The target was a PylC N-terminal domain-containing protein from Pedobacter, possibly a single domain of it.

Target sequence: MKILITGGKSATALKLLKAFTEHEMVLADYDEVPSFSSAAYRFVSLGAKNEDTLAHTLLNNCLDENVAAILPLHDFEIEALAKATILFKEFNIEVLLPNQGDLMQYLNSKKSTNWAVFNHGNLIFATEPNETLIALAQATHLNGAYYVSEDDGQLNLALITI

The starting binder, an 88-residue miniprotein: MKILEKMKELFNALRRMFRSLQKGDEKAFEADENYFNRLYDEVEEEKEKEELDEEEKEKIEKILEFLYGDRLFIMSLAEKKKKEEKKQ

Predicted structure:
């Protein structure tokens, strides 16, 4: 299974590779990207950023790279991809974001050294897995990568963005 | 061809139009624009004729709104390119 991560030039994208060690990874970003590759990942340029064609550009590159999933990291991509998830799914491409209706509850800036990745409510990776987190993700069919913290005994999930 | 497959073909036409615009291939651009228009009309008619539940109909409508909006933007880029060429 091949996965595309945007913000591919960022330290955050490199950190997230830990969640996908059994996958072929495409690190994508706008403008010039490094020309090297490794067994774990390669870089792909998305060309010049155009906020009016974000979903088109991202879907087109997902199709060109034959990926099964996209994990968007740039905050300016999130709303466009959340709106377009239904079209990506028709092409059998999972968008690793919460449902559009749930998006706002995860848009906070609380970073943590503790993070996790989910797909269809299933745990892909967690720095500190726990039963409460896993049960919550299953109950809500959680998608995406999140910083995990605790506020007054309750889990707080913040979508990872750059 | 099912409605969902036709909607995927609509996006494939749009991505070919975008590439043709970048290459300056006006004939290929126009051919795919005509293809898009005919196929879009087919999907609109089939959406109204088929017995779809409300969830399926809403899904198709959201995708068509995205595809049409993407088409309008691609056409606006084509107009900008024509203006820039005339100024030279």
């Amino acid at each position: 299974m091949k996965i595309l991560i945007t913000g591919g030039k960022s330290a955050t994208a490199l950190k997230l590779l830990k969640a996908f060690t059994e996958h072929e990874m495409v690190l994508a970003d706008y403008d010039e990207v490094p020309s090297f590759s490794s067994a774990a990942y390669r870089f792909v340029s998305l060309g010049a950023k155009n906020e009016d064609t974000l979903a088109h550009t991202l879907l087109n590159n997902c199709l060109d790279e034959n990926v099964a999933a996209i994990l968007p990291l740039h905050d300016f991509e999130i709303e466009a991809l959340a709106k377009a998830t239904i079209l990506f799914k028709e092409f059998n491409i999972e968008v690793l974001l919460p449902n559009q209706g749930d998006l706002m509850q995860y848009l906070n800036s609380k970073k943590s050294t503790n993070w996790a990745v989910f797909n269809h409510g299933n745990l892909i990776f967690a720095t500190e897995p726990n039963e409460t987190l896993i049960a919550l993700a299953q109950a809500t069919h959680l998608n995406g990568a999140y910083y995990v913290s605790e506020d007054d005994g309750q889990l707080n999930l913040a979508l990872i963005t750059i | 061809m099912k409605i969902l497959e036709k909607m995927k073909e609509l996006f494939n036409a749009l991505r070919r139009m975008f590439r043709s615009l970048q290459k300056g291939d006006e004939k290929a651009f126009e051919a795919d624009e005509n293809y898009f228009n005919r196929l879009y009309d087919e999907v609109e008619e089939e959406k109204e004729k088929e017995e779809l539940d409300e969830e399926e109909k809403e899904k198709i409508e959201k995708i068509l709104e995205f595809l049409y909006g993407d088409r309008l933007f691609i056409m606006s880029l084509a107009e900008k390119k024509k203006k820039e060429e005339k100024k030279q």

The site on the target was mostly helical. Hydrophobic Leu59, Leu63, Ile86, Leu87 and Phe91 lay among polar His56, Asn60, Asp64, Lys83 and Glu90, with loop residues Asp52 and Thr53 at the edge. The binder met it with its first and third helices. Nothing was tested at the bench, so all structures and effects on binding are a model's predictions. Each trial was compared with the parent, the best design so far.

## Trial 1

Incorporating F18A/F66Y/L67I was predicted to reduce affinity greatly. In the parent, binder Phe18 rested on target His56, Phe66 lay against target Ala55 and Leu87, and Leu67 grazed Leu87. The variant could not be placed reliably, so its new contacts were unknown and no single change could be blamed.

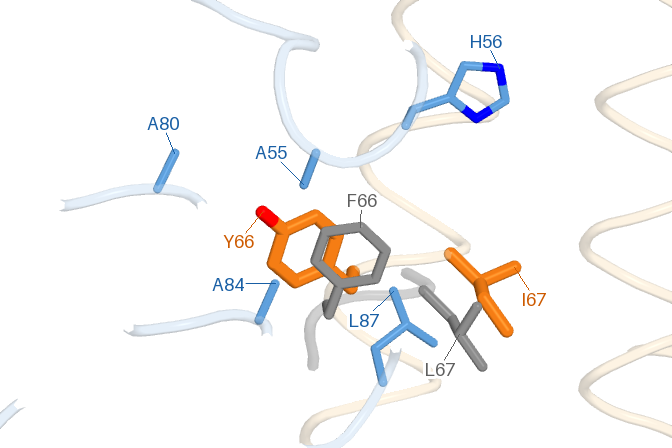
F66Y/L67I near target Ala55, His56 and Leu87, with old side chains gray, new ones orange and target residues blue. In every panel, a dashed line is a polar contact in that particular model; the text follows the consensus of the predictions, so the two can differ.

## Trial 2

The forecast for F11R/I63W/F73T was much weaker binding, with no dependable pose. Binder Phe11 had nestled among target His56, Leu59, Leu63 and Phe91, while Ile63 met target Ile86 and Phe73 covered the loop. Putting charged arginine into a largely hydrophobic patch was a plausible cause, though untested alone.

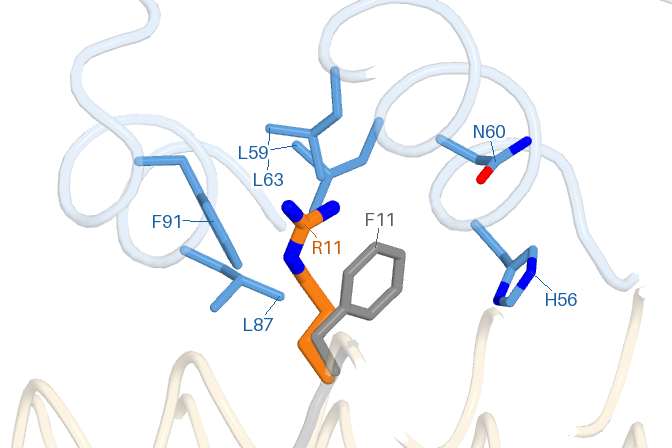
F11R laid onto the parent's pose, among target His56, Leu59, Leu63 and Phe91.

## Trial 3

As a result of F18E/D70Y/F73R, predicted affinity was lost. Binder Glu18 gave up the ring's contact with target His56. Tyr70 still touched His56, but traded the aspartate's hydrogen bond to it for one to target Asn60. Arg73 kept target Thr53 and left Asp52. Weaker engagement of His56 may have contributed.

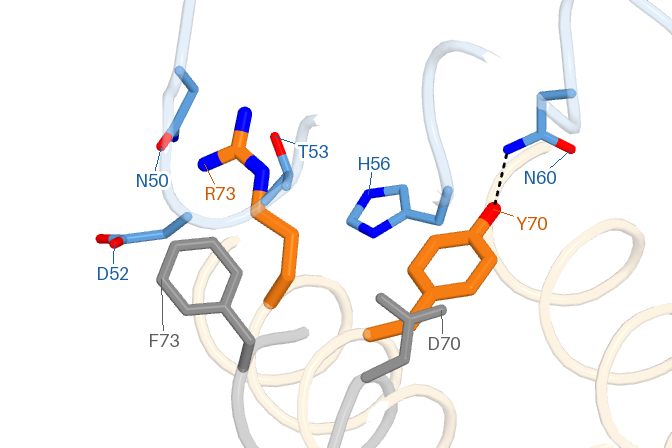
D70Y/F73R beside target Asp52, Thr53, His56 and Asn60.

## Trial 4

Given R15K/R19E/I74A, the binder was expected to bind far worse, and its placement became uncertain. Binder Arg15 had hydrogen-bonded to target Asn60, including its backbone, and formed a salt bridge with Asp64. Arg19 had also bonded to Asn60, while Ile74 only brushed target His56. Lysine keeps the charge but lacks arginine's broad hydrogen-bonding group, and glutamate might repel Asp64.

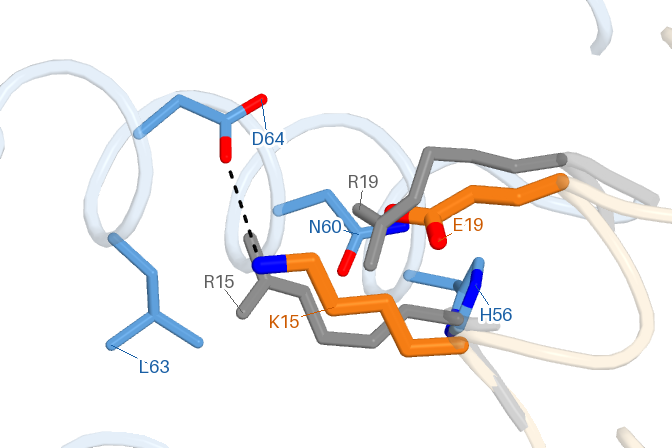
R15K/R19E near target Asn60, Leu63 and Asp64.

## Trial 5

Modelled binding after F66I improved. On the binder's third helix, Phe66 had pressed against target Ala55 and Leu87, whereas isoleucine lightly touched Lys83, Ala84, Ile86 and Leu87. Binder Leu67 now settled onto Leu87, although Leu4 loosened from target Glu90. The branched side chain perhaps let the helix seat better than the rigid ring had. F66I was carried forward.

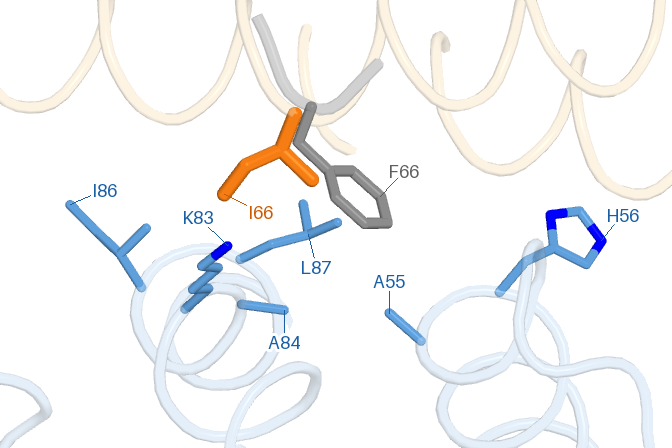
F66I among target Ala55, Lys83, Ala84, Ile86 and Leu87.

## Trial 6

Incorporating L14T/D70F/I74Y lowered computed affinity. Binder Thr14 and Tyr74 both formed hydrogen bonds to target His56, which their predecessors had only skimmed. Phe70 spread across target Ala55, His56 and Leu87, but the aspartate's hydrogen bond disappeared, as did binder Phe18's contact with His56. The new bonds apparently did not repay those losses.

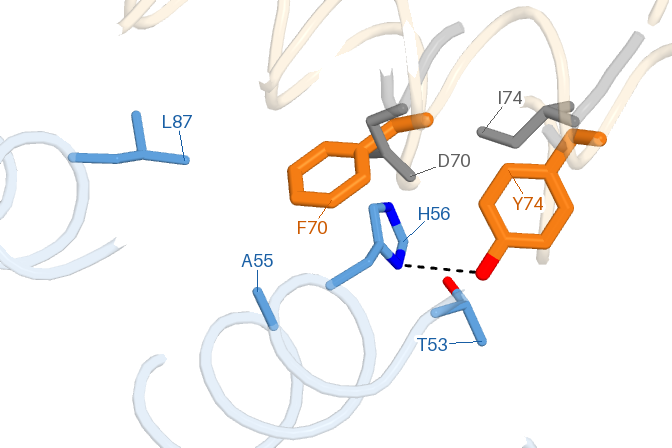
D70F/I74Y beside target Ala55, His56 and Leu87.

## Trial 7

The expectation for R19D/I66V/D70F was far weaker binding. Binder Asp19 lost the arginine's slight contact with target Asn60 and Asp64. Val66 leaned on target Ala84 in place of isoleucine's wider, lighter touch, and Phe70 again replaced the hydrogen bond to target His56 with nonpolar contact. Their shares of the loss could not be separated here.

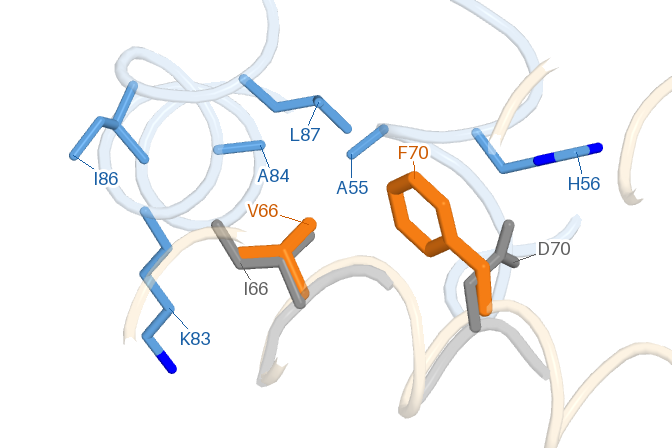
I66V/D70F near target Ala55, His56, Ala84 and Leu87.

## Trial 8

As a result of D70F alone, predicted affinity fell. The binder's new ring reached target Ala55, His56 and Leu87, but could not hydrogen-bond to the histidine as Asp70 had. That polar pairing seemed worth more than the added hydrophobic surface. The drop was smaller than in trial 7, suggesting that R19D, I66V or their combination had cost something there too.

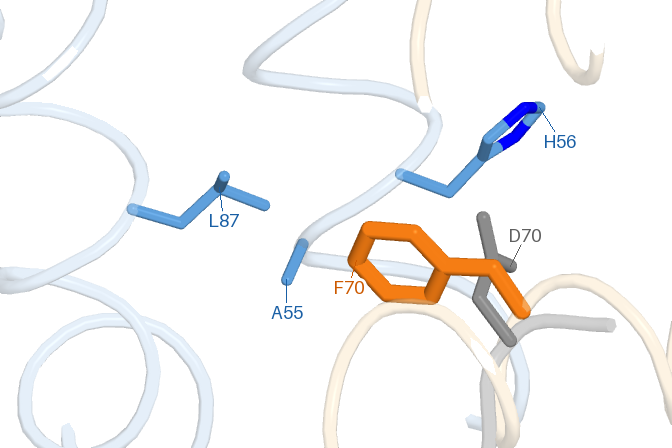
D70F beside target Ala55, His56 and Leu87.

## Trial 9

With F18D, the binder was predicted to bind far worse. Binder Asp18, on the first helix, gained a hydrogen bond to target His56 but gave up the ring that had lain against it. This position probably needed to cover the histidine, which a short, charged side chain that is costly to strip of water would do poorly.

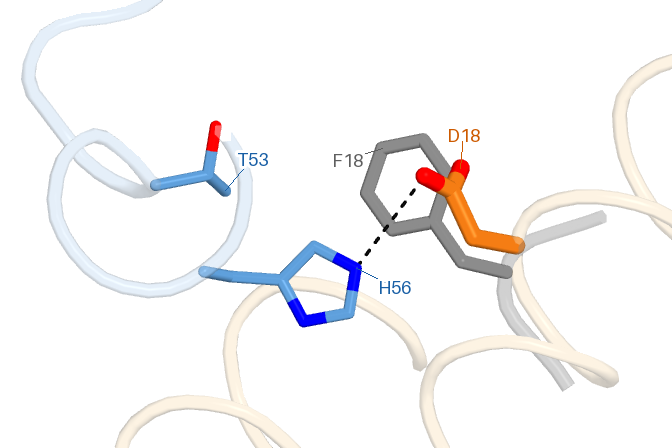
F18D near target Thr53 and His56.

## Trial 10

Computed binding after F18Y remained comparable. Binder Tyr18 rested on target His56 just as phenylalanine had, and its hydroxyl found no new partner. Set beside F18D, this suggested that the aromatic ring was what mattered. The parent kept Phe18.

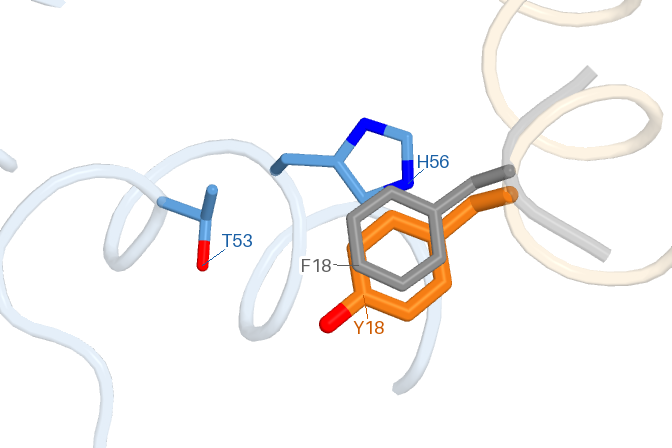
F18Y near target Thr53 and His56.

## Trial 11

Incorporating N12T/L67M/F73Y cut predicted affinity sharply and left no trustworthy pose. Binder Asn12 had grazed target Phe91, Leu67 had sat on Leu87, and Phe73 on Asp52. The changes were chemically modest, and these contacts did not explain so large a loss.

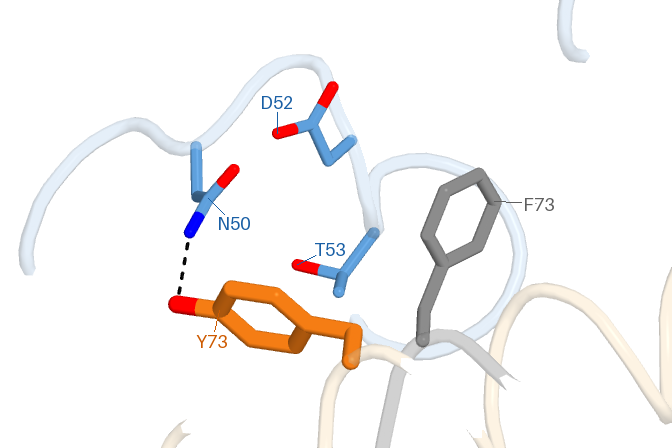
F73Y beside target Asn50, Asp52 and Thr53.

## Trial 12

The forecast for F18Y/R19D/G69E was essentially unchanged binding. Binder Tyr18 kept the contact with target His56, and Asp19 lost touch with Asn60 and Asp64. Glu69 formed a salt bridge with target Lys83, where glycine had offered nothing. Either both of these latter changes mattered little or they cancelled. None was carried forward.

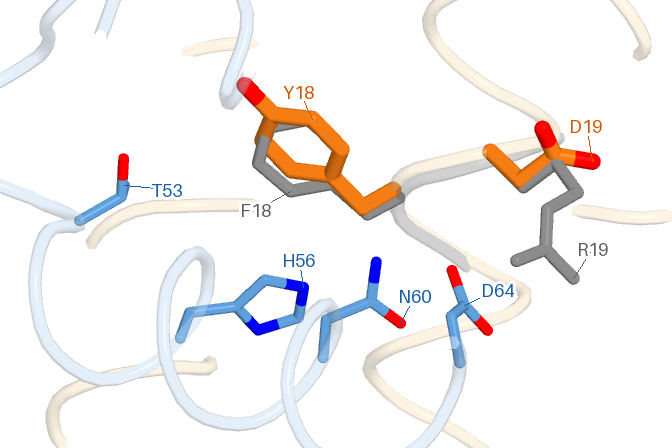
F18Y/R19D near target His56, Asn60 and Asp64.

## Trial 13

As a result of N12S/K59L/I63A, much of the predicted affinity was lost, along with any reliable placement. Binder Lys59 and Ile63 had both lain against target Ile86 and Glu90, the lysine forming a salt bridge, while Asn12 was peripheral. Removing the charge and shortening the isoleucine may have undermined the third helix's hold.

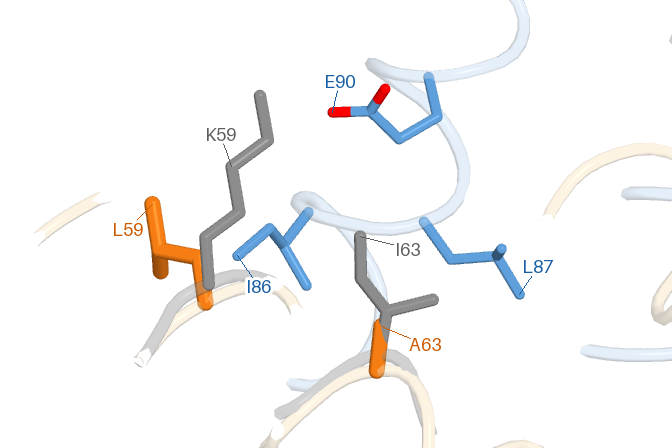
K59L/I63A laid onto the parent's pose, near target Ile86, Leu87 and Glu90.

## Trial 14

Given F11A/F18Y/K59E, the binder was expected to bind much more poorly, and no convincing pose emerged. F18Y had been tolerated alone, which pointed to the other changes. Binder Ala11 would leave the patch around target Leu59, Leu63 and Phe91 uncovered, and Glu59 would face target Glu90 with like charge. Either could have been responsible.

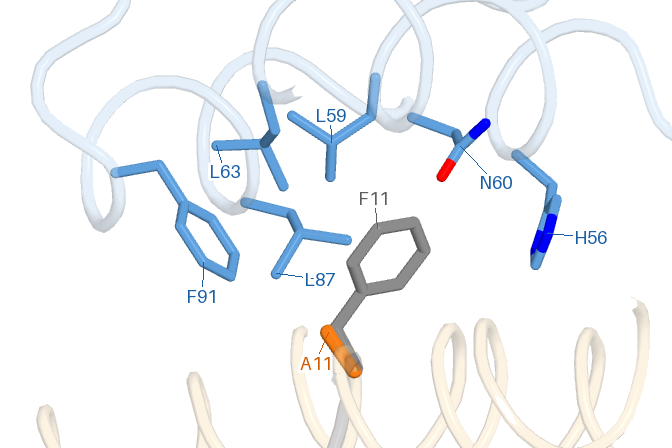
F11A laid onto the parent's pose, among target His56, Leu59, Leu63 and Phe91.

## Trial 15

Modelled binding after L4H/K62E/E84A improved. Binder His4 lay against target Glu90 and hydrogen-bonded to it, where leucine had made only glancing contact. Glu62 met target Ile86 as lysine had, and binder position 84 stayed clear of the target. Binder Phe11 gained contact with target Asn60, while Lys59 lost its salt bridge to Glu90. The histidine's bond was a plausible source of the gain, but no change was tested alone. All were kept.

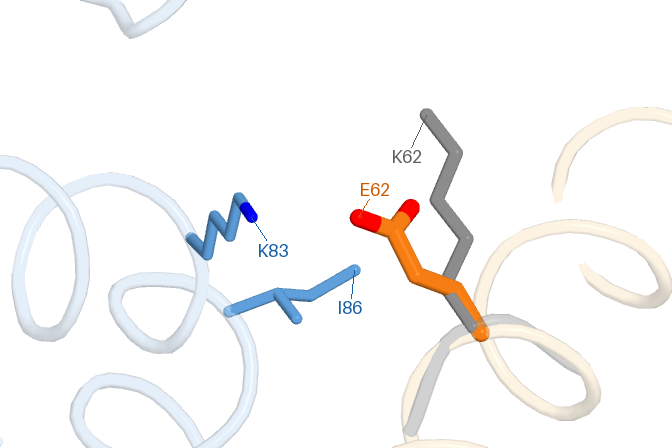
K62E beside target Lys83 and Ile86.

## What the target wanted

The best design carried L4H/K62E/F66I/E84A. It was predicted to bind far better than the starting binder, with a confidently modelled interface.

Final sequence: MKIHEKMKELFNALRRMFRSLQKGDEKAFEADENYFNRLYDEVEEEKEKEELDEEEKEKIEEILEILYGDRLFIMSLAEKKKKAEKKQ

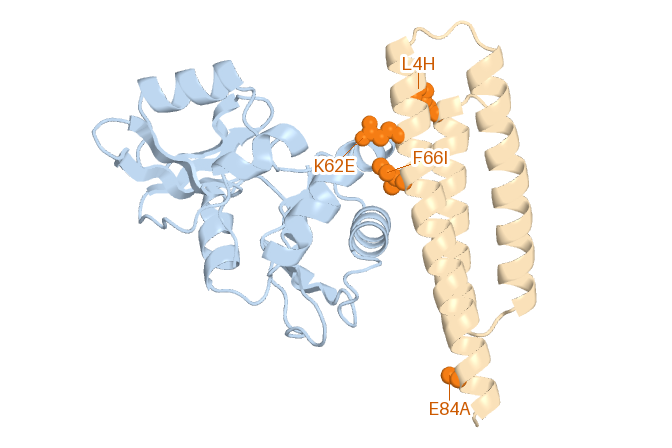
The final complex, with the target pale blue, the binder pale orange and the side chains that differ from the start as orange spheres.

The predictions favored two kinds of binder side chain around target His56: an aromatic ring at position 18, either phenylalanine or tyrosine, and a hydrogen-bonding aspartate at 70. They also favored isoleucine over phenylalanine at 66, beside target Leu87. Single changes supported each of these preferences.

The remaining preferences rested on contacts and combined changes. Binder Phe11 covered the hydrophobic patch of target Leu59, Leu63 and Phe91, and Arg15 engaged target Asn60 and Asp64. Binder Ile63 and Leu67 supplied aliphatic surface for target Ile86 and Leu87, while His4, Lys8 and Lys59 lined the area around target Glu90 and Ile86.

The clearest things to avoid were aspartate at binder position 18 and phenylalanine at 70, with more tentative warnings against replacing Phe11, Arg15, Lys59 or Ile63. In these predictions, a new hydrogen bond or a broader contact was no guarantee of a gain when it displaced an interaction already suited to the site.